# Changing an antibody Fv against Listeria V-type ATP synthase subunit F

The target is subunit F of the V-type ATP synthase from Listeria.

Target sequence: MKIVLNKCYGGFELSLVAEFRLCQLKGVNSHDYDFDVYSKEDRADPDLIATIEELGKAANGNYSNLKIVEIPDGSDFIIIDYDGKESVICGTDLGEA

Starting Fv, with the heavy and light chains each numbered sequentially: VH: QVQLVQSGAEVKKPGASVKVSCKASGYTDKIFEINWMRQAPGQGLEWMGWIFNQEPFAKYADKFQGRVTFTLDTSISTAYMELSRLRSDDTAVYYCAREDPDIFYLNYWGQGTLVTVSS VL: DVVMTQSPLSLPVTLGQPASISCRSSQSRSTTKPTATLHWYLQKPGQSPQLLIYKASNLYSGVPDRFSGSGSGTDFTLKISRVEAEDVGVYYCMQLVGLPTTFGQGTKLEIK

Predicted starting complex, target first:
Amino acid sequence: MKIVLNKCYGGFELSLVAEFRLCQLKGVNSHDYDFDVYSKEDRADPDLIATIEELGKAANGNYSNLKIVEIPDGSDFIIIDYDGKESVICGTDLGEA
Amino acid sequence: QVQLVQSGAEVKKPGASVKVSCKASGYTDKIFEINWMRQAPGQGLEWMGWIFNQEPFAKYADKFQGRVTFTLDTSISTAYMELSRLRSDDTAVYYCAREDPDIFYLNYWGQGTLVTVSS
Amino acid sequence: DVVMTQSPLSLPVTLGQPASISCRSSQSRSTTKPTATLHWYLQKPGQSPQLLIYKASNLYSGVPDRFSGSGSGTDFTLKISRVEAEDVGVYYCMQLVGLPTTFGQGTKLEIK
Repeated sequence: MKIVLNKCYGGFELSLVAEFRLCQLKGVNSHDYDFDVYSKEDRADPDLIATIEELGKAANGNYSNLKIVEIPDGSDFIIIDYDGKESVICGTDLGEA
Repeated sequence: QVQLVQSGAEVKKPGASVKVSCKASGYTDKIFEINWMRQAPGQGLEWMGWIFNQEPFAKYADKFQGRVTFTLDTSISTAYMELSRLRSDDTAVYYCAREDPDIFYLNYWGQGTLVTVSS
Repeated sequence: DVVMTQSPLSLPVTLGQPASISCRSSQSRSTTKPTATLHWYLQKPGQSPQLLIYKASNLYSGVPDRFSGSGSGTDFTLKISRVEAEDVGVYYCMQLVGLPTTFGQGTKLEIK
């Protein structure tokens, strides 16, 4: 399964075009949808993955470098944030499912 | 009511460039995409790409990458498609279409612009 | 790229009879609602394409209710319960969003 992490010291932020494309893929009005950076479901959202794959660097907010990271299918995971730079811990026995 | 009015038909020689304009009227919102399609005589619709009007960003279909450029002039509500190094199989009707930001489908189409490329 | 395959490509229909057009995408999108991106257009002779059905099953404003759309996953269908002379033209299915936006080949509906 795929998740999106920010790989630089600026925090996770989608660009305006990425937010627009995410709403297009979901078929929802952009004024009625808020991407939740704290939601595991949103970080693994197939629509978000497609948005990052389509837009590449254009998906980044002003201070972000968003990357797709693969983890084992069905894994539970925790996102670790250090000054906006993120990593993931996953597995089957310590929240590493 | 949004209307898209395109520039008139053009006849070009191989190797030339063409720039088609698409002027929007009846503006209702600030965020939109303009999509560009073409249709060769007797053929189906072919998507060429789109341009997003905010922080303008363009995405091109791989087939046209390197030959097509989309631009916007927001001061006159006009989008442009420029296709370079024309060849005879670029003869087609070129369409602009706008996506409605509330429901995300192409509900406004220009009338089409015939571009003929002949020796 | 997603390839949209329509069937049939030519559809001669007797006036007043039903018509059915299928559209199949080459891959299921990774979205949770693939119907949200599938739309149907009609291009009447000498005209620009016009929207008929959006999000697989919703009639666009002003479209007669003899038109309907259905489908899920990779398989979608447009139906006309009773074909009228004004329904002549080429029908296209399309997925607007994702990489890249693609149209089906078109289905030419004619009165026989």

All structures and binding effects described here are computed predictions, not laboratory measurements.

## Heavy F104L

Heavy Phe104, in CDR-H3, rests against the target's Phe20, Cys23, Gln24 and Val28. How would binding shift if the binder took on F104L?

It would probably not shift much, so the starting design remains the baseline. Leucine reaches the same residues, which suggests that a smaller hydrophobic side chain can cover this patch in the present setting.

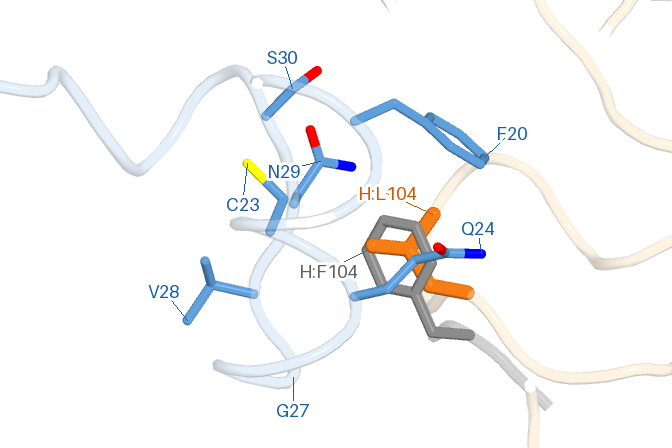
Heavy F104L, with the old side chain in gray, the new one in orange, and target residues including Phe20, Cys23, Gln24 and Val28 in blue. The close-ups each come from a single predicted structure, whose polar contacts are dashed; the description keeps to bonds found in a majority of the models.

## Heavy F57A

In CDR-H2, heavy Phe57 lies against Leu55 and Ala58 in a helical part of the target. Does F57A weaken or strengthen the association?

It is predicted to weaken it, and the change is dropped. The variant has no reliable bound arrangement to inspect, but trimming a ring to a methyl group plausibly leaves this hydrophobic surface uncovered.

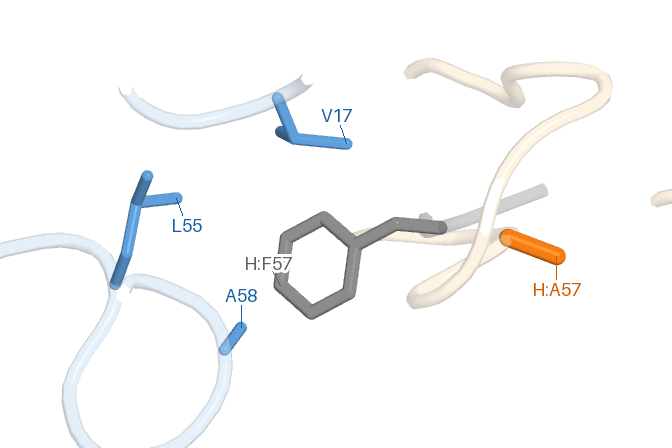
Heavy F57A beside target Val17, Leu55 and Ala58.

## Heavy F104T

This step puts a small, polar threonine where heavy Phe104 meets target Phe20, Cys23, Gln24 and Val28. What happens to binding?

It likely stays put, and the baseline stands. Threonine touches only Gln24, while target Phe20 loses its contact with heavy Ile31 and gains one with heavy Glu99. This rearrangement may partly make up for the missing ring.

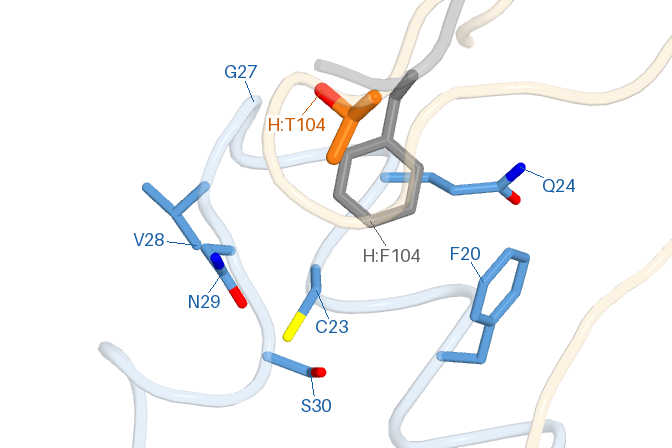
Heavy F104T with target Phe20, Cys23, Gln24 and Val28.

## Heavy E99M, heavy D102G and light L99R

In CDR-H3, heavy Glu99 touches and hydrogen-bonds to target Gln24, and heavy Asp102 hydrogen-bonds to target Asn29. Light Leu99, in CDR-L3, leans on target Glu54. With methionine, glycine and arginine in their respective places, does the binder hold on as well as before?

No, it is expected to hold on less well, and none of the changes is kept. No dependable complex emerges. Losing the hydrogen-bonding carboxylates is a plausible cause, though the effects of the three changes cannot be separated.

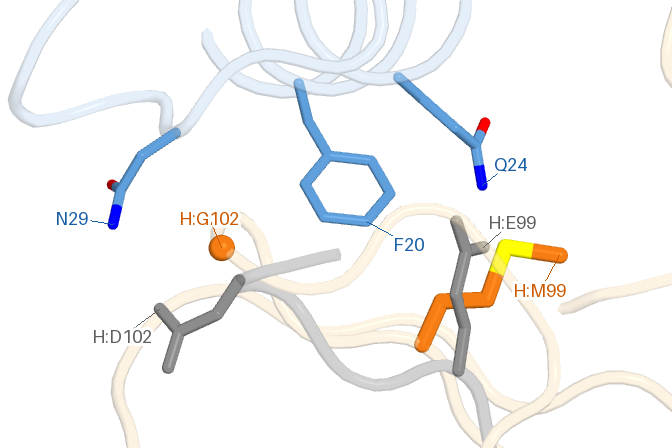
Heavy E99M and D102G near target Phe20, Gln24 and Asn29.

## Heavy F57M

Methionine offers a flexible, hydrophobic substitute for the heavy Phe57 ring that covers target Leu55 and Ala58. How would you sum up the consequence?

The prediction is reduced binding, so phenylalanine stays. The variant cannot be placed on the target with confidence. Together with the alanine result, this hints that the site prefers a flat, rigid ring and that hydrophobicity alone is not enough.

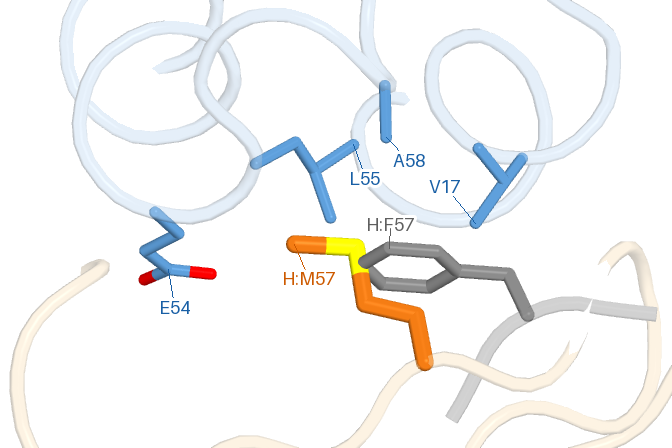
Heavy F57M beside target Val17, Glu54, Leu55 and Ala58.

## Heavy E33D

Heavy Glu33, in CDR-H1, contacts target Phe20 and hydrogen-bonds to target Gln24. How would binding shift with the shorter acid of E33D?

It would probably stay about level, and the baseline is unchanged. Aspartate keeps both interactions, apparently because its carboxylate can still reach Gln24. A salt bridge also appears between light Arg29 and target Asp47, without evident net benefit.

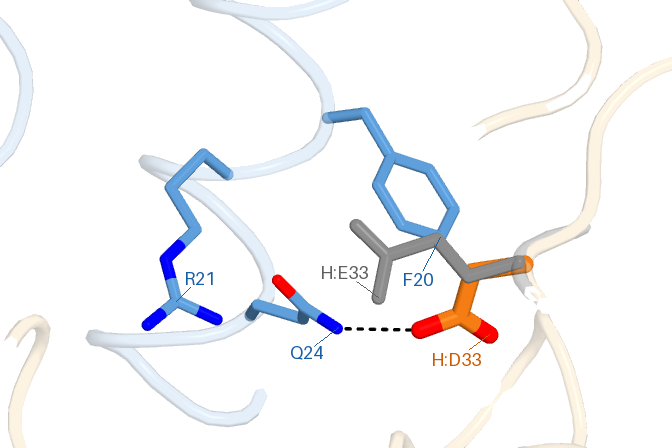
Heavy E33D with target Phe20, Arg21 and Gln24.

## Heavy E99R, heavy D102L and light S30D

Heavy Glu99 and Asp102, hydrogen-bond partners of target Gln24 and Asn29, become arginine and leucine. Light Ser30, in CDR-L1, has no lasting target contact and becomes aspartate. Does this weaken or strengthen the association?

In the prediction it weakens it greatly, and the set is discarded. There is no trustworthy bound structure. Reversing one CDR-H3 charge and removing another may disrupt the loop's polar contacts, but the light-chain change could also contribute.

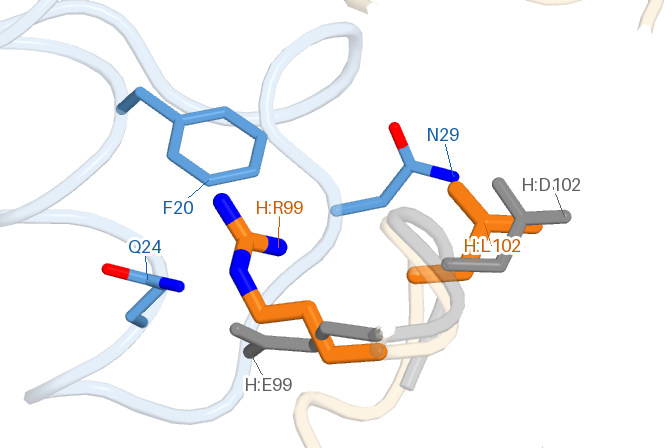
Heavy E99R and D102L, laid onto the earlier design's pose, with target Phe20, Gln24 and Asn29.

## Light T101Y

Light Thr101 sits in CDR-L3 and makes no consistent contact with the target. What happens to binding in the T101Y variant?

It likely goes up, and this variant becomes the baseline. Tyrosine forms a hydrogen bond to target Gln24. Its long ring probably carries a hydroxyl across a gap that threonine cannot span, letting the light chain engage a residue the heavy chain also holds.

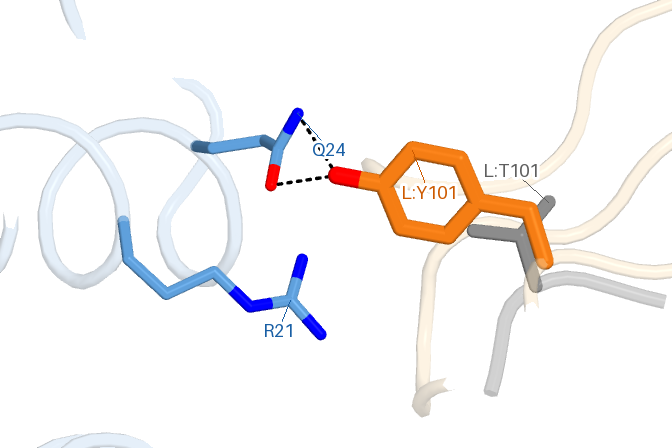
Light T101Y near target Arg21 and Gln24.

## Light T37L

Light Thr37, in CDR-L1, touches target Leu25. Does the T37L variant still hold onto the target as well as before?

Yes, about as well in the prediction, so the baseline keeps threonine. Leucine meets the same Leu25 and finds no new partner, which may be why its extra hydrophobic bulk adds little.

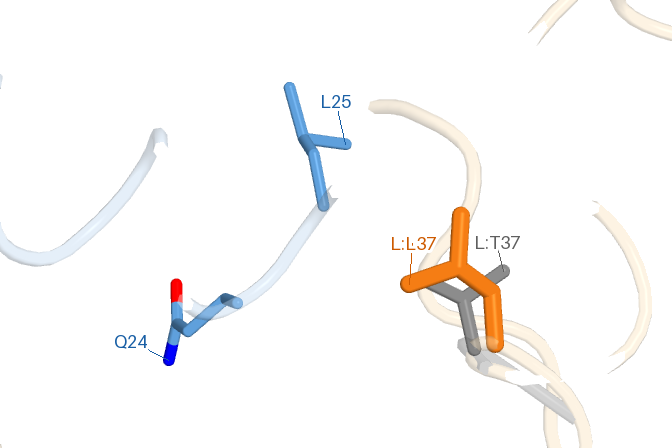
Light T37L beside target Gln24 and Leu25.

## Heavy F32Y

Heavy Phe32 belongs to CDR-H1 but has no stable contact with the target. What is the consequence of adding a hydroxyl through F32Y?

Predicted binding is enhanced, and the change joins light T101Y in the baseline. Tyrosine makes no stable target contact either, so the contacts do not explain the gain. An effect on the loop's shape is one possibility.

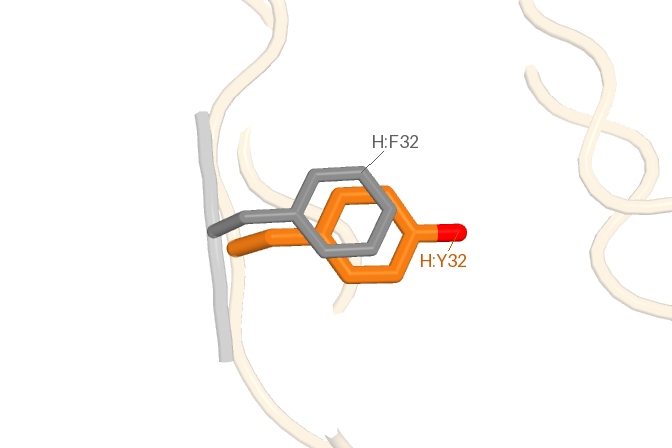
Heavy F32Y, with no target residue close enough to be drawn.

## Heavy F52L, heavy F104L and light R29L

Heavy Phe52, in CDR-H2, covers target Leu16, Val17 and Phe20, while heavy Phe104 now meets target Phe20, Cys23, Gln24, Val28 and Asn29. Light Arg29, in CDR-L1, lies against target Glu54 and forms a salt bridge with it, close to the like charge of target Arg21. How would binding shift if all three became leucine?

It would likely weaken sharply, and the baseline stands. The modelled complex is too uncertain to read. Removing two rings and a salt bridge together probably costs more than any relief of charge repulsion returns, though no single change can be blamed.

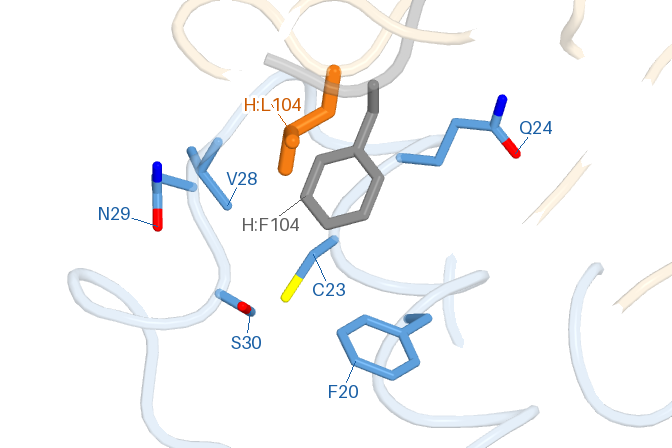
Heavy F104L with target Phe20, Cys23, Gln24, Val28 and Asn29.

## Heavy F57Y

In the current baseline, heavy Phe57 rests on target Ala58. Does F57Y weaken or strengthen the association?

It is predicted to do neither, and the baseline stays as it is. Tyrosine keeps the Ala58 contact, and elsewhere the backbones of heavy Pro101 and target Ser30 form a hydrogen bond. Since tyrosine is tolerated where alanine and methionine are not, the aromatic ring seems to be what matters.

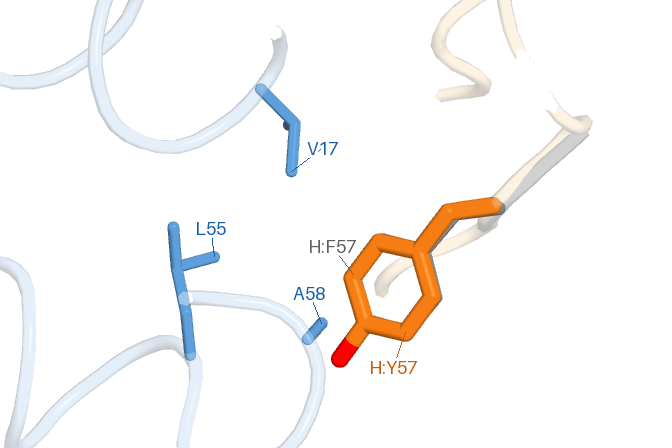
Heavy F57Y beside target Val17, Leu55 and Ala58.

## Heavy F57Y, light S30V and light K55H

Heavy Phe57 sits on target Ala58, and light Ser30 only grazes target Pro46. Light Lys55, in CDR-L2, touches target Gly27 and hydrogen-bonds to its backbone. What happens to binding when they become tyrosine, valine and histidine, respectively?

It likely goes up, and all three changes enter the baseline. Heavy Tyr57 stays on Ala58, light Val30 settles against Pro46, and light His55 touches Gly27 without the hydrogen bond. Heavy Phe104 loses contact with target Asn29.

Valine is a natural match for proline's nonpolar ring, and the neutral result for F57Y alone suggests that the light-chain changes matter. Neither is tested alone, however, so the credit belongs to the combination.

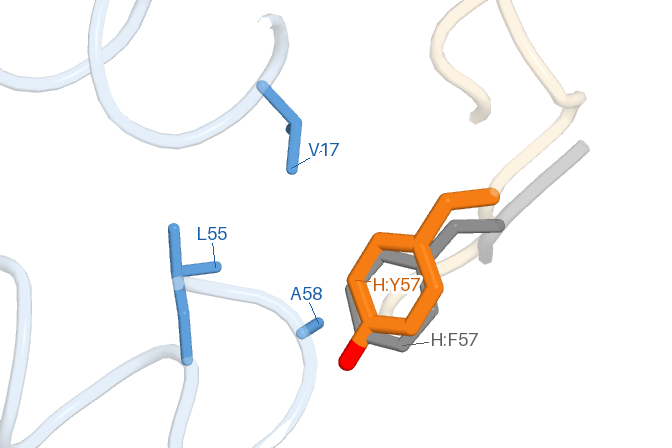
Heavy F57Y with target Val17, Leu55 and Ala58.

## Light T37L on the updated baseline

Light Thr37 still contacts target Leu25, now with light Val30 in the same loop. Does a T37L variant of this design hold on as well as before?

No, it is expected to hold on less well, and threonine stays. Leucine touches target Gln24 as well as Leu25, so lost contact does not explain the decline. Bulk that the earlier baseline tolerates may now crowd the polar surroundings of Gln24.

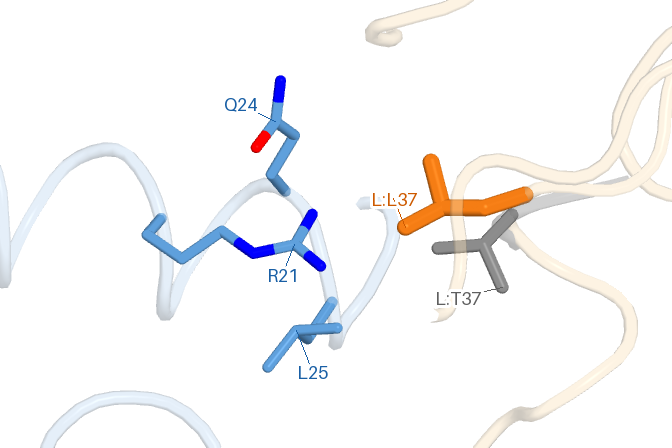
Light T37L near target Arg21, Gln24 and Leu25.

## Heavy F104L on the updated baseline

Heavy Phe104 lies across target Phe20, Cys23, Gln24 and Val28, sharing Gln24 with light Tyr101. How would you sum up the consequence of F104L here?

Computed binding is reduced, and the ring is retained. Leucine keeps Phe20, Cys23 and Gln24 but misses Val28, and the hydrogen bond from light Tyr101 to Gln24 disappears. The ring may help position that bond, which would explain why leucine and threonine are tolerated in the starting design, where the bond is absent.

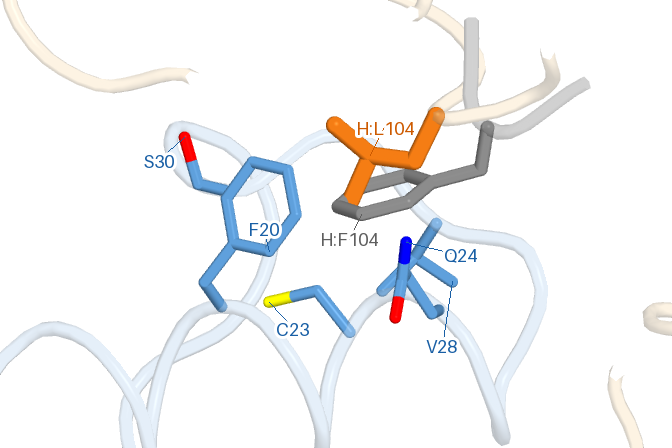
Heavy F104L with target Phe20, Cys23, Gln24 and Val28.

## Heavy I31P

Heavy Ile31, in CDR-H1, leans on target Phe20. How would binding shift if the binder took on I31P?

It would probably not shift appreciably, so isoleucine stays. Proline preserves the Phe20 contact, and heavy Glu55 comes to touch target Leu16. The loop appears to accept a stiffer backbone, with proline supplying enough nonpolar surface.

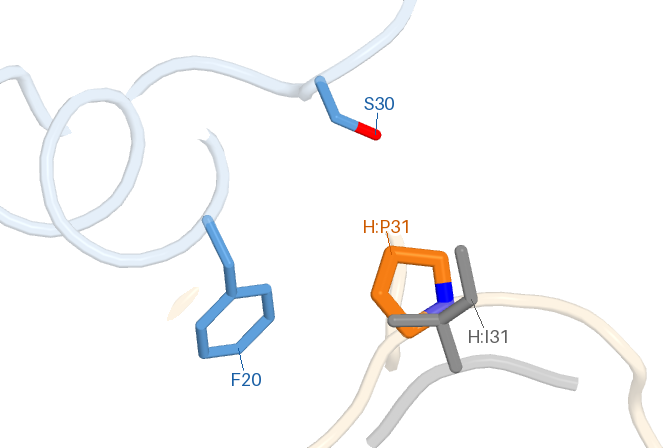
Heavy I31P beside target Phe20 and Ser30.

## The resulting design

The best design carries heavy F32Y and F57Y together with light S30V, K55H and T101Y. It is predicted to bind far better than the starting design, with moderate confidence in the modelled interface.

Final sequence: VH: QVQLVQSGAEVKKPGASVKVSCKASGYTDKIYEINWMRQAPGQGLEWMGWIFNQEPYAKYADKFQGRVTFTLDTSISTAYMELSRLRSDDTAVYYCAREDPDIFYLNYWGQGTLVTVSS VL: DVVMTQSPLSLPVTLGQPASISCRSSQSRVTTKPTATLHWYLQKPGQSPQLLIYHASNLYSGVPDRFSGSGSGTDFTLKISRVEAEDVGVYYCMQLVGLPYTFGQGTKLEIK

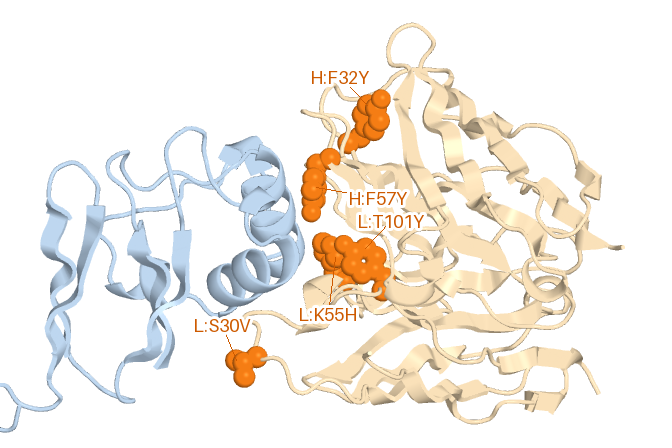
The whole final complex, with the target in pale blue, the binder in pale orange and the side chains that differ from the start as orange spheres.

## What this target wants from a binder

The predictions favor aromatic cover for the target's helical surface. Heavy Trp50 meets target Val17 and Leu55, heavy Phe52 meets target Leu16, Val17 and Phe20, and heavy Phe104 spans target Phe20, Cys23, Gln24 and Val28. Heavy position 57 suits phenylalanine or tyrosine, while heavy position 31 accepts isoleucine or proline.

They also favor hydrogen-bond partners for target Gln24, supplied by heavy Glu99 and light Tyr101. Nearby, heavy position 33 tolerates either acid. Target Glu54 pairs with light Arg29 through a salt bridge and with heavy Lys59 through its backbone. Light Val30 and His55 are favored as part of a combination, and heavy Tyr32 for reasons the contacts leave open.

The predictions argue against removing the ring at heavy position 57, and against the combined changes that replace both heavy Glu99 and Asp102 or strip several rings and a salt bridge. In the mature interface they also disfavor leucine at heavy 104 or light 37, so a change that looks harmless on one baseline needs checking again on the next.